Client: A tyrosine sits amid nonpolar side chains on a helical face of my target, the DUF4351 domain-containing protein from Eubacterium. What suits that site?

Target: MNKCKILQEYATMVEKIREFQQKGLDLDLSIEEAIEYCLTHEVLKEFLLEHKSEVTDMLRMEYDEAKTLESYLEKGQEIGREEGEIIGEKRGKVIGEMKTKVSLICRNLSVGIAAEQIAEFMGEDISFVRKVCDEIGDNPEKCDVDEVVEKLIKG

Starting minibinder: NIPERFVEAASKAKSEEEMDELFEKYVDEYEEMAEEEGGDDDDLEEIIYFFLMVLLKLRVKFLIN

Structure prediction before any mutation:
Amino acid sequence: MNKCKILQEYATMVEKIREFQQKGLDLDLSIEEAIEYCLTHEVLKEFLLEHKSEVTDMLRMEYDEAKTLESYLEKGQEIGREEGEIIGEKRGKVIGEMKTKVSLICRNLSVGIAAEQIAEFMGEDISFVRKVCDEIGDNPEKCDVDEVVEKLIKG
Amino acid sequence: NIPERFVEAASKAKSEEEMDELFEKYVDEYEEMAEEEGGDDDDLEEIIYFFLMVLLKLRVKFLIN
Repeated sequence: MNKCKILQEYATMVEKIREFQQKGLDLDLSIEEAIEYCLTHEVLKEFLLEHKSEVTDMLRMEYDEAKTLESYLEKGQEIGREEGEIIGEKRGKVIGEMKTKVSLICRNLSVGIAAEQIAEFMGEDISFVRKVCDEIGDNPEKCDVDEVVEKLIKG
Repeated sequence: NIPERFVEAASKAKSEEEMDELFEKYVDEYEEMAEEEGGDDDDLEEIIYFFLMVLLKLRVKFLIN
């Protein structure tokens, strides 16, 4: 995503609106003409194609700054909440998979199986299995799986 | 919550230059967060479009003057 280009194109659209106003068009017509210019010249084209009616409505109708700001604060909270749920689900899946792997490694170490055989059984990279074994330490029977996973993620 | 913080900061901006700086700052912050936590390009595009909507709405008061 090229934020510098998007910001330049945003500025172009705003300047076009002002240009049409200076030519005598009212705000509504100035916005319509500027949007058509932008679509024709590929200025914010994807954004405008996706959000044209929302942009037009927002620019034309709402002069109540406080109510508008409150609406966008709520939308910003919703977006952040949704992203947090997605990120948390992805992290939970990674953590859960690692807990399963650490638990299996611990169990195999407890019965005396060497790291090389553990890696073969699990289809895991030997360097990863050895790293886990190092974090588990000398007493796999008392392995704290949660603690080992935490160190591996941070390490 | 990066989107909420951007809306609050942009609402207090006193100039177009300040709004542009805030846009770049908050996009960068969101992009860094997304990289660390595995977000994809579609999520970044959606947040950028949300930020653009906020900038446009706040610009209405300058356009009517």

Consultant: That is the target's Y10, which faces the binder's third helix. Every structure here is computed, and every verdict on binding comes from prediction, not measurement.

Client: Take E4M/L55I/L56R in the binder. E4 hydrogen-bonds to target Q77, L55 touches Y10, and L56 lies among Y10, M13, F47, V55 and M58.

Consultant: Predicted affinity falls sharply, and no reliable complex emerges. Burying arginine in that greasy pocket is a plausible cause, though it isn't tested alone.

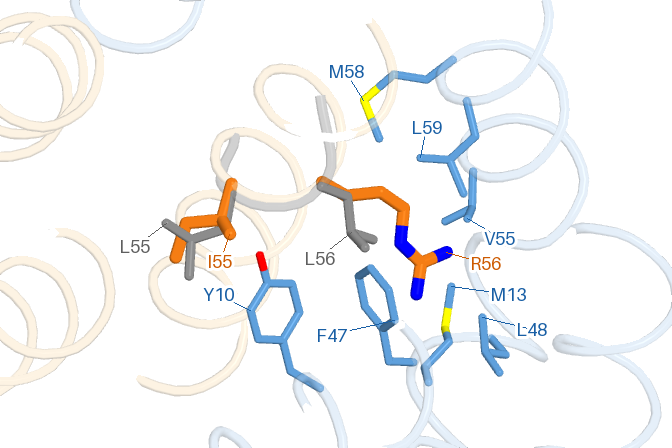
L56R and L55I, overlaid on the parent pose, near target Y10, M13 and F47, with old side chains gray, new ones orange and target residues blue. In every panel, a dashed line is a polar contact in that particular model; the text follows the consensus of the predictions, so the two can differ.

Client: What about L52V/R59K/L63M? L52 contacts target I6, Y10 and F47, R59 hydrogen-bonds to Y10, and L63 meets I17 and R18.

Consultant: The design is predicted to be neutral, so the parent sequence stays. V52 retains only F47, K59 keeps the hydrogen bond, and M63 reaches V14, I17 and Q21. Losses and gains may cancel.

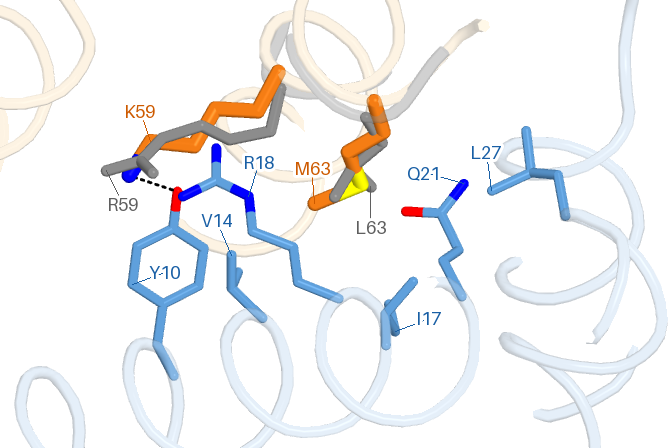
L63M and R59K beside target Y10, V14, I17 and Q21.

Client: And E45A? E45 rests on target M1, near the like-charged target E46.

Consultant: Predicted affinity holds steady, and the mutation is not kept. Alanine removes the repulsion but only grazes M1, perhaps an even trade.

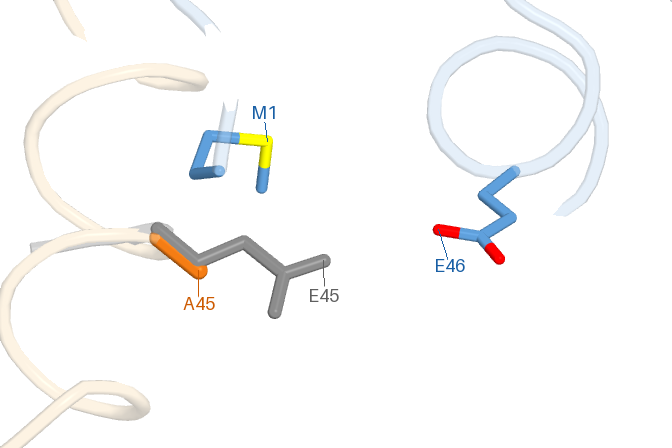
E45A with target M1 and E46.

Client: R59Q alone? Besides bonding to Y10, that arginine lies near the target's R18.

Consultant: This is predicted to be beneficial and enters the parent sequence. Glutamine preserves the hydrogen bond and contacts V14. Shedding positive charge near R18 probably helps, something the earlier lysine does not do.

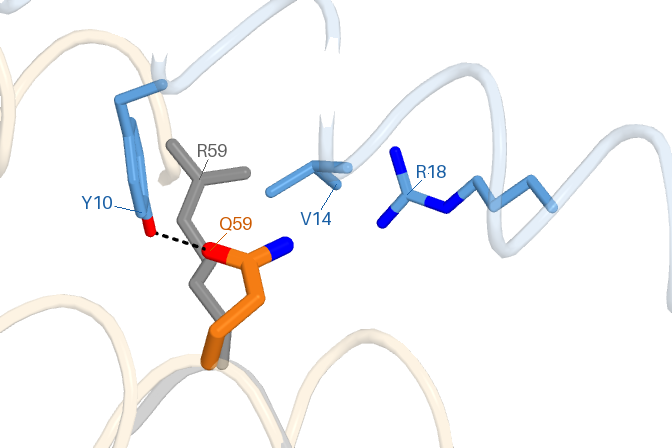
R59Q near target Y10, V14 and R18.

Client: How about S11F/F23I/L56K? S11 touches target L69, F23 touches L7, and L56 occupies the pocket beside Y10.

Consultant: It is predicted to be strongly deleterious, with no dependable binding arrangement. A buried charge at 56 is again suspect, although the other mutations could contribute.

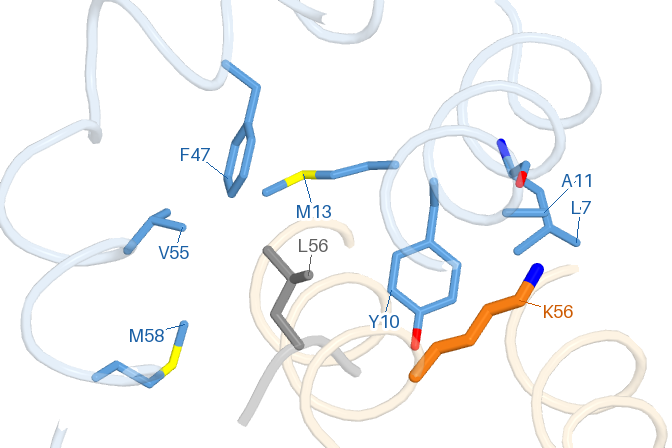
L56K, overlaid on the parent pose, among target Y10, M13, F47 and V55.

Client: F62L? F62 only brushes target R18.

Consultant: The prediction is neutral, and F62 stays. Leucine makes no lasting target contact, suggesting this position contributes little.

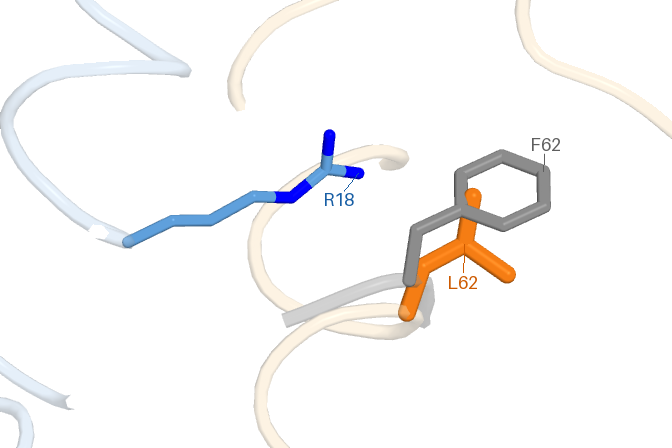
F62L and target R18.

Client: Consider E24L/L55M/L56F. E24, on the second helix, lies against target L7, while both leucines adjoin Y10.

Consultant: Predicted affinity rises, and all three join the parent sequence. L24 covers target K3 as well as L7, and M55 maintains the backbone hydrogen bond to Y10. F56 contacts Y10, M13, F47 and V55, adding L44 and L59 but giving up M58. Fuller nonpolar packing likely helps, though the credit cannot be divided.

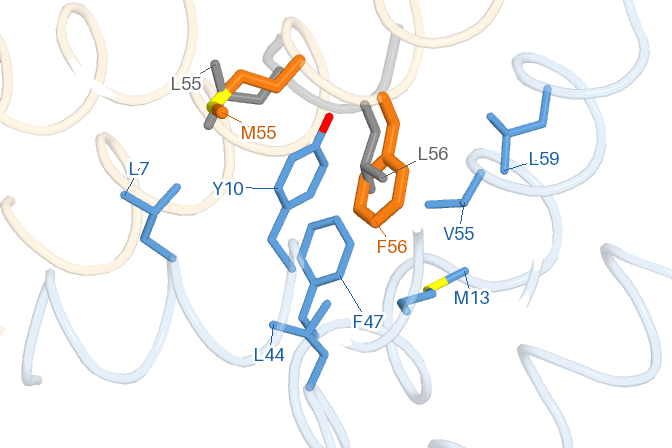
L56F and L55M with target Y10, M13, L44, F47 and L59.

Client: What does E36Y/M55W/F56M do? E36 has no regular target partner, M55 touches Y10, and F56 fills the pocket.

Consultant: Predicted affinity drops steeply, leaving no trustworthy model of the complex. Tryptophan may crowd Y10, or methionine may fill the pocket poorly. Evidently an uncharged residue at 56 is no guarantee.

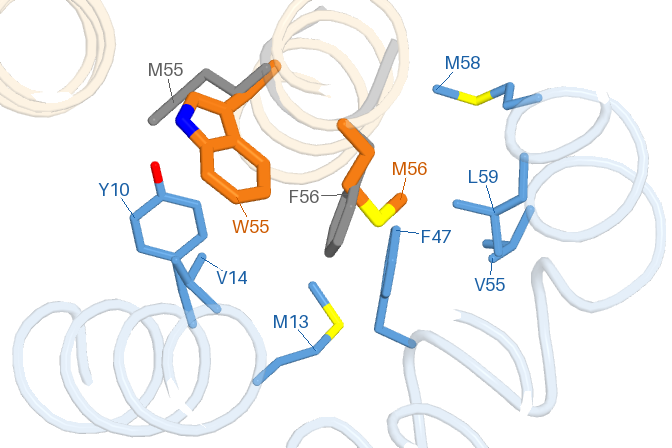
F56M and M55W near target Y10, M13 and F47.

Client: And E37I/M55A/L63H? E37 touches target I87, M55 touches Y10, and L63 spans I17 and R18.

Consultant: The combination is predicted to be highly deleterious. I37 and A55 keep their partners, while H63 loses I17. Reduced nonpolar coverage may matter, but the contacts hardly explain so large a fall.

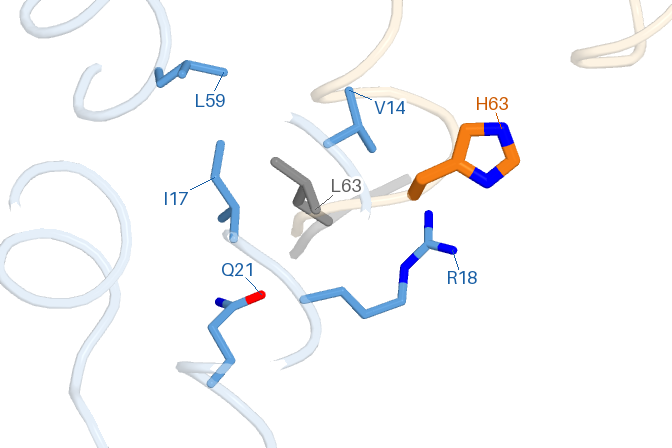
L63H near target V14, I17 and R18.

Client: E46K? The binder's E46 makes no persistent target contact.

Consultant: Reversing that charge is predicted to be neutral and is not carried forward. Lysine finds no partner either, which probably explains it.

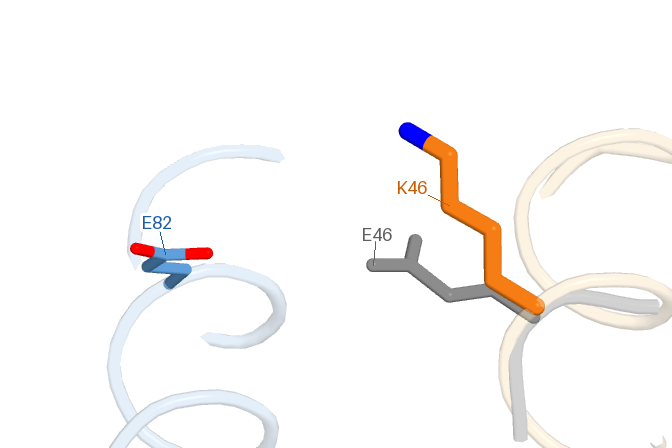
E46K with target E82.

Client: Take E4D/E8K/F23L. Both first-helix glutamates touch target L73, E4 also bonds to Q77, and F23 contacts K3 and L7.

Consultant: Predicted affinity falls a long way. K8 still touches L73, but D4 loses L73 and the hydrogen bond, and L23 scarcely reaches L7. M55's backbone bond to Y10 also disappears. The smaller side chains at 4 and 23 may loosen the fit.

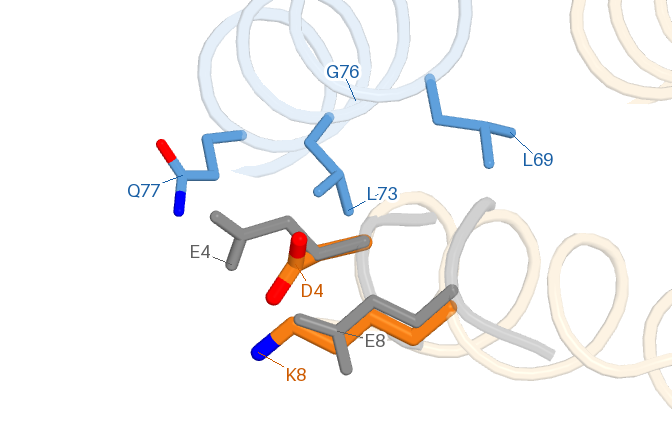
E4D and E8K beside target L73 and Q77.

Client: What about V7A/S11K/L58Y? V7 lies against target Y72 and L73, S11 skims E65 and L69, and L58 skims Y63 and T68.

Consultant: Together they are predicted to be beneficial, giving a new parent sequence. None of the new residues holds a steady target contact. The binder shifts, losing contacts with target G76 and Q77, while its K57 gains a salt bridge to target E62 and its V60 also meets E62. The benefit seems indirect, and no single mutation can claim it.

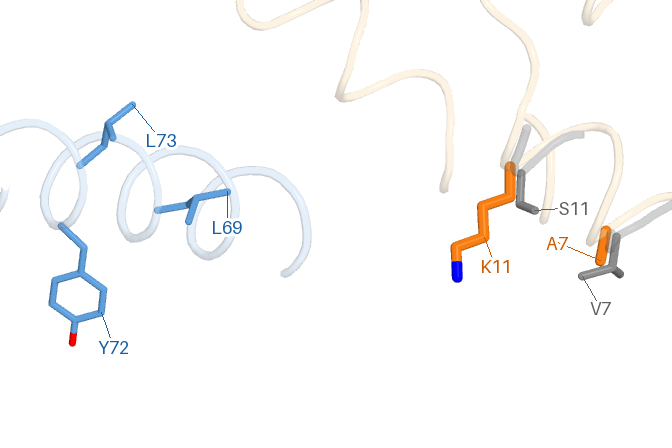
V7A and S11K near target L69, Y72 and L73.

Client: I48H/Y49L/M53V? I48 contacts target M1 and I6, Y49 contacts F47, and M53 lies across F47, E54, V55 and M58.

Consultant: A large fall in affinity is predicted. L49 retains F47, but H48 loses M1, V53 loses E54 and V55, and K57's salt bridge breaks. Short, branched valine probably cannot match methionine's reach, though the other mutations may share the blame.

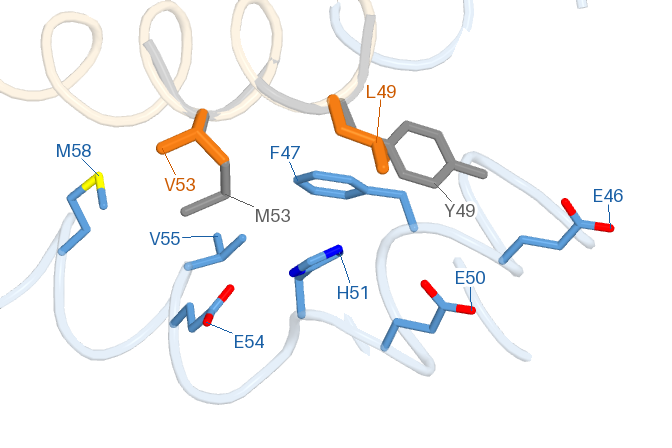
M53V and Y49L facing target F47, E54, V55 and M58.

Client: How does D28Q/E31Q/F62V fare? D28 forms a salt bridge with target K3, E31 is at the edge of K3's reach, and F62 brushes R18.

Consultant: It is predicted to be deleterious. The binder shifts, both glutamines hydrogen-bond to K3, and V62 remains marginal. Neutral amides may be a poor substitute for a negative charge beside that lysine.

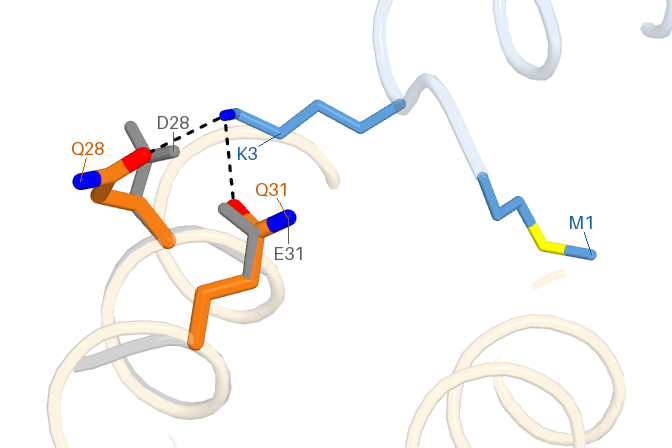
D28Q and E31Q near target M1 and K3, with the old binder overlaid on the new pose.

Client: And D28E/L52F/M53W? D28 pairs with target K3, while L52 and M53 both press against F47.

Consultant: Predicted affinity plunges, and the binder has no convincing placement. Glutamate preserves the charge, so I suspect the two bulky rings overfill the space around F47.

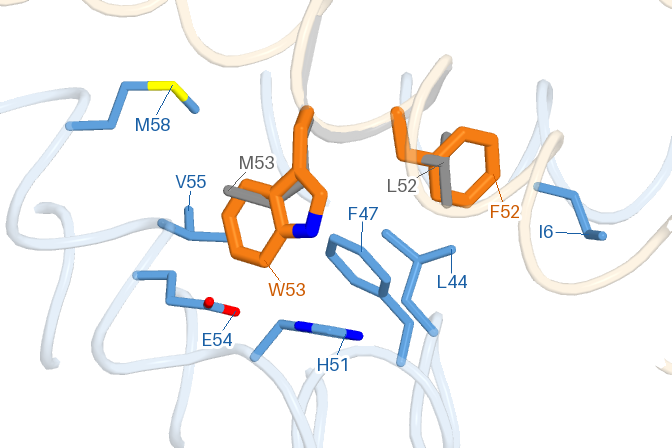
M53W and L52F, overlaid on the parent pose, near target I6, F47 and V55.

Client: L24Q by itself? L24 covers target K3 and L7.

Consultant: That mutation is predicted to be deleterious. Glutamine keeps L7 but loses K3, as does the neighboring F23. Leucine probably suits L7 and the lysine's hydrocarbon stem better than polar glutamine or the original glutamate.

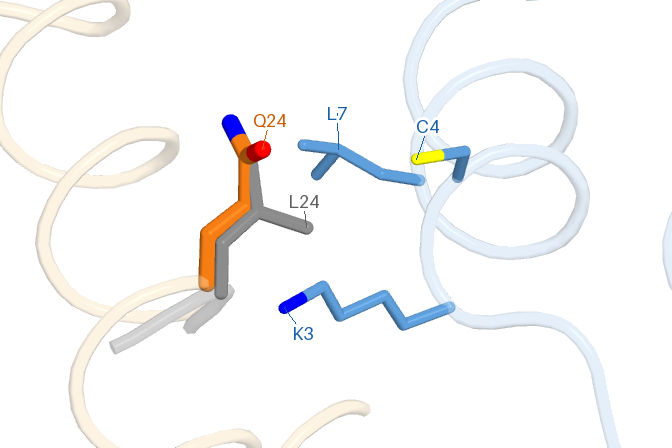
L24Q beside target K3, C4 and L7.

Client: What about D28P/Q59F/F62L? D28 pairs with target K3, Q59 bonds to Y10 and touches V14, and F62 brushes R18.

Consultant: Predicted affinity falls substantially. P28 merely touches K3, F59 exchanges the hydrogen bond for packing against V14, I17 and R18, and L62 has no stable partner. The binder shifts, and F56 loses L44 and F47. Lost polar anchors and proline's strain on the second helix are likely causes, since F62L alone is predicted to be neutral in an earlier parent.

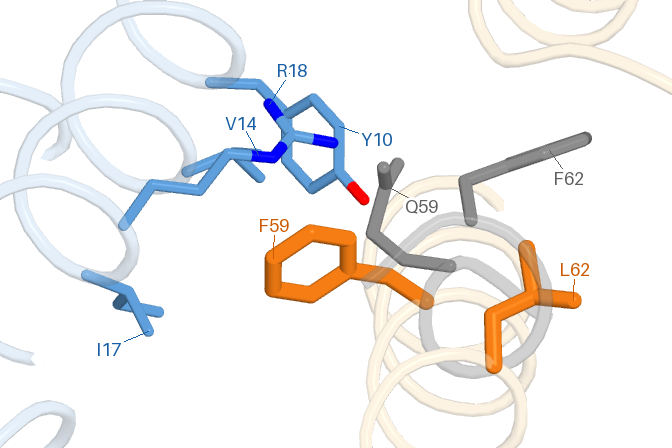
Q59F and F62L near target Y10, V14, I17 and R18, with the old binder overlaid on the new pose.

Client: Which design comes out best overall?

Consultant: The one carrying V7A/S11K/E24L/L55M/L56F/L58Y/R59Q. Its modelled interface is confident, and its predicted affinity is far above the starting design's.

Final sequence: NIPERFAEAAKKAKSEEEMDELFLKYVDEYEEMAEEEGGDDDDLEEIIYFFLMVMFKYQVKFLIN

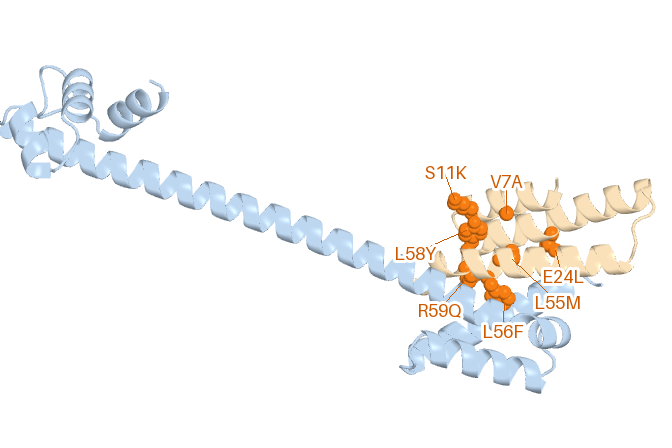
The final complex, with the target pale blue, the binder pale orange and side chains that differ from the start as orange spheres.

Client: So what does this target want?

Consultant: The predictions favor a nonpolar third-helix face around target Y10 and F47: phenylalanine at binder position 56, supported by I48, Y49, L52, M53 and M55, with V60, L63 and I64 extending the contact. They favor a neutral hydrogen-bonding residue at 59 and lysine at 57, opposite target E62. On the second helix, they favor F23 and L24 against target K3 and L7, with acidic D28 paired to K3. Binder positions 45, 46 and 62 appear tolerant.

They disfavor a polar residue at 24. On the less certain evidence of combined mutations, they also argue against positive charge at 56, bulky rings at 52, 53 or 55, smaller side chains at 23 or 53, and loss of the charge at 28.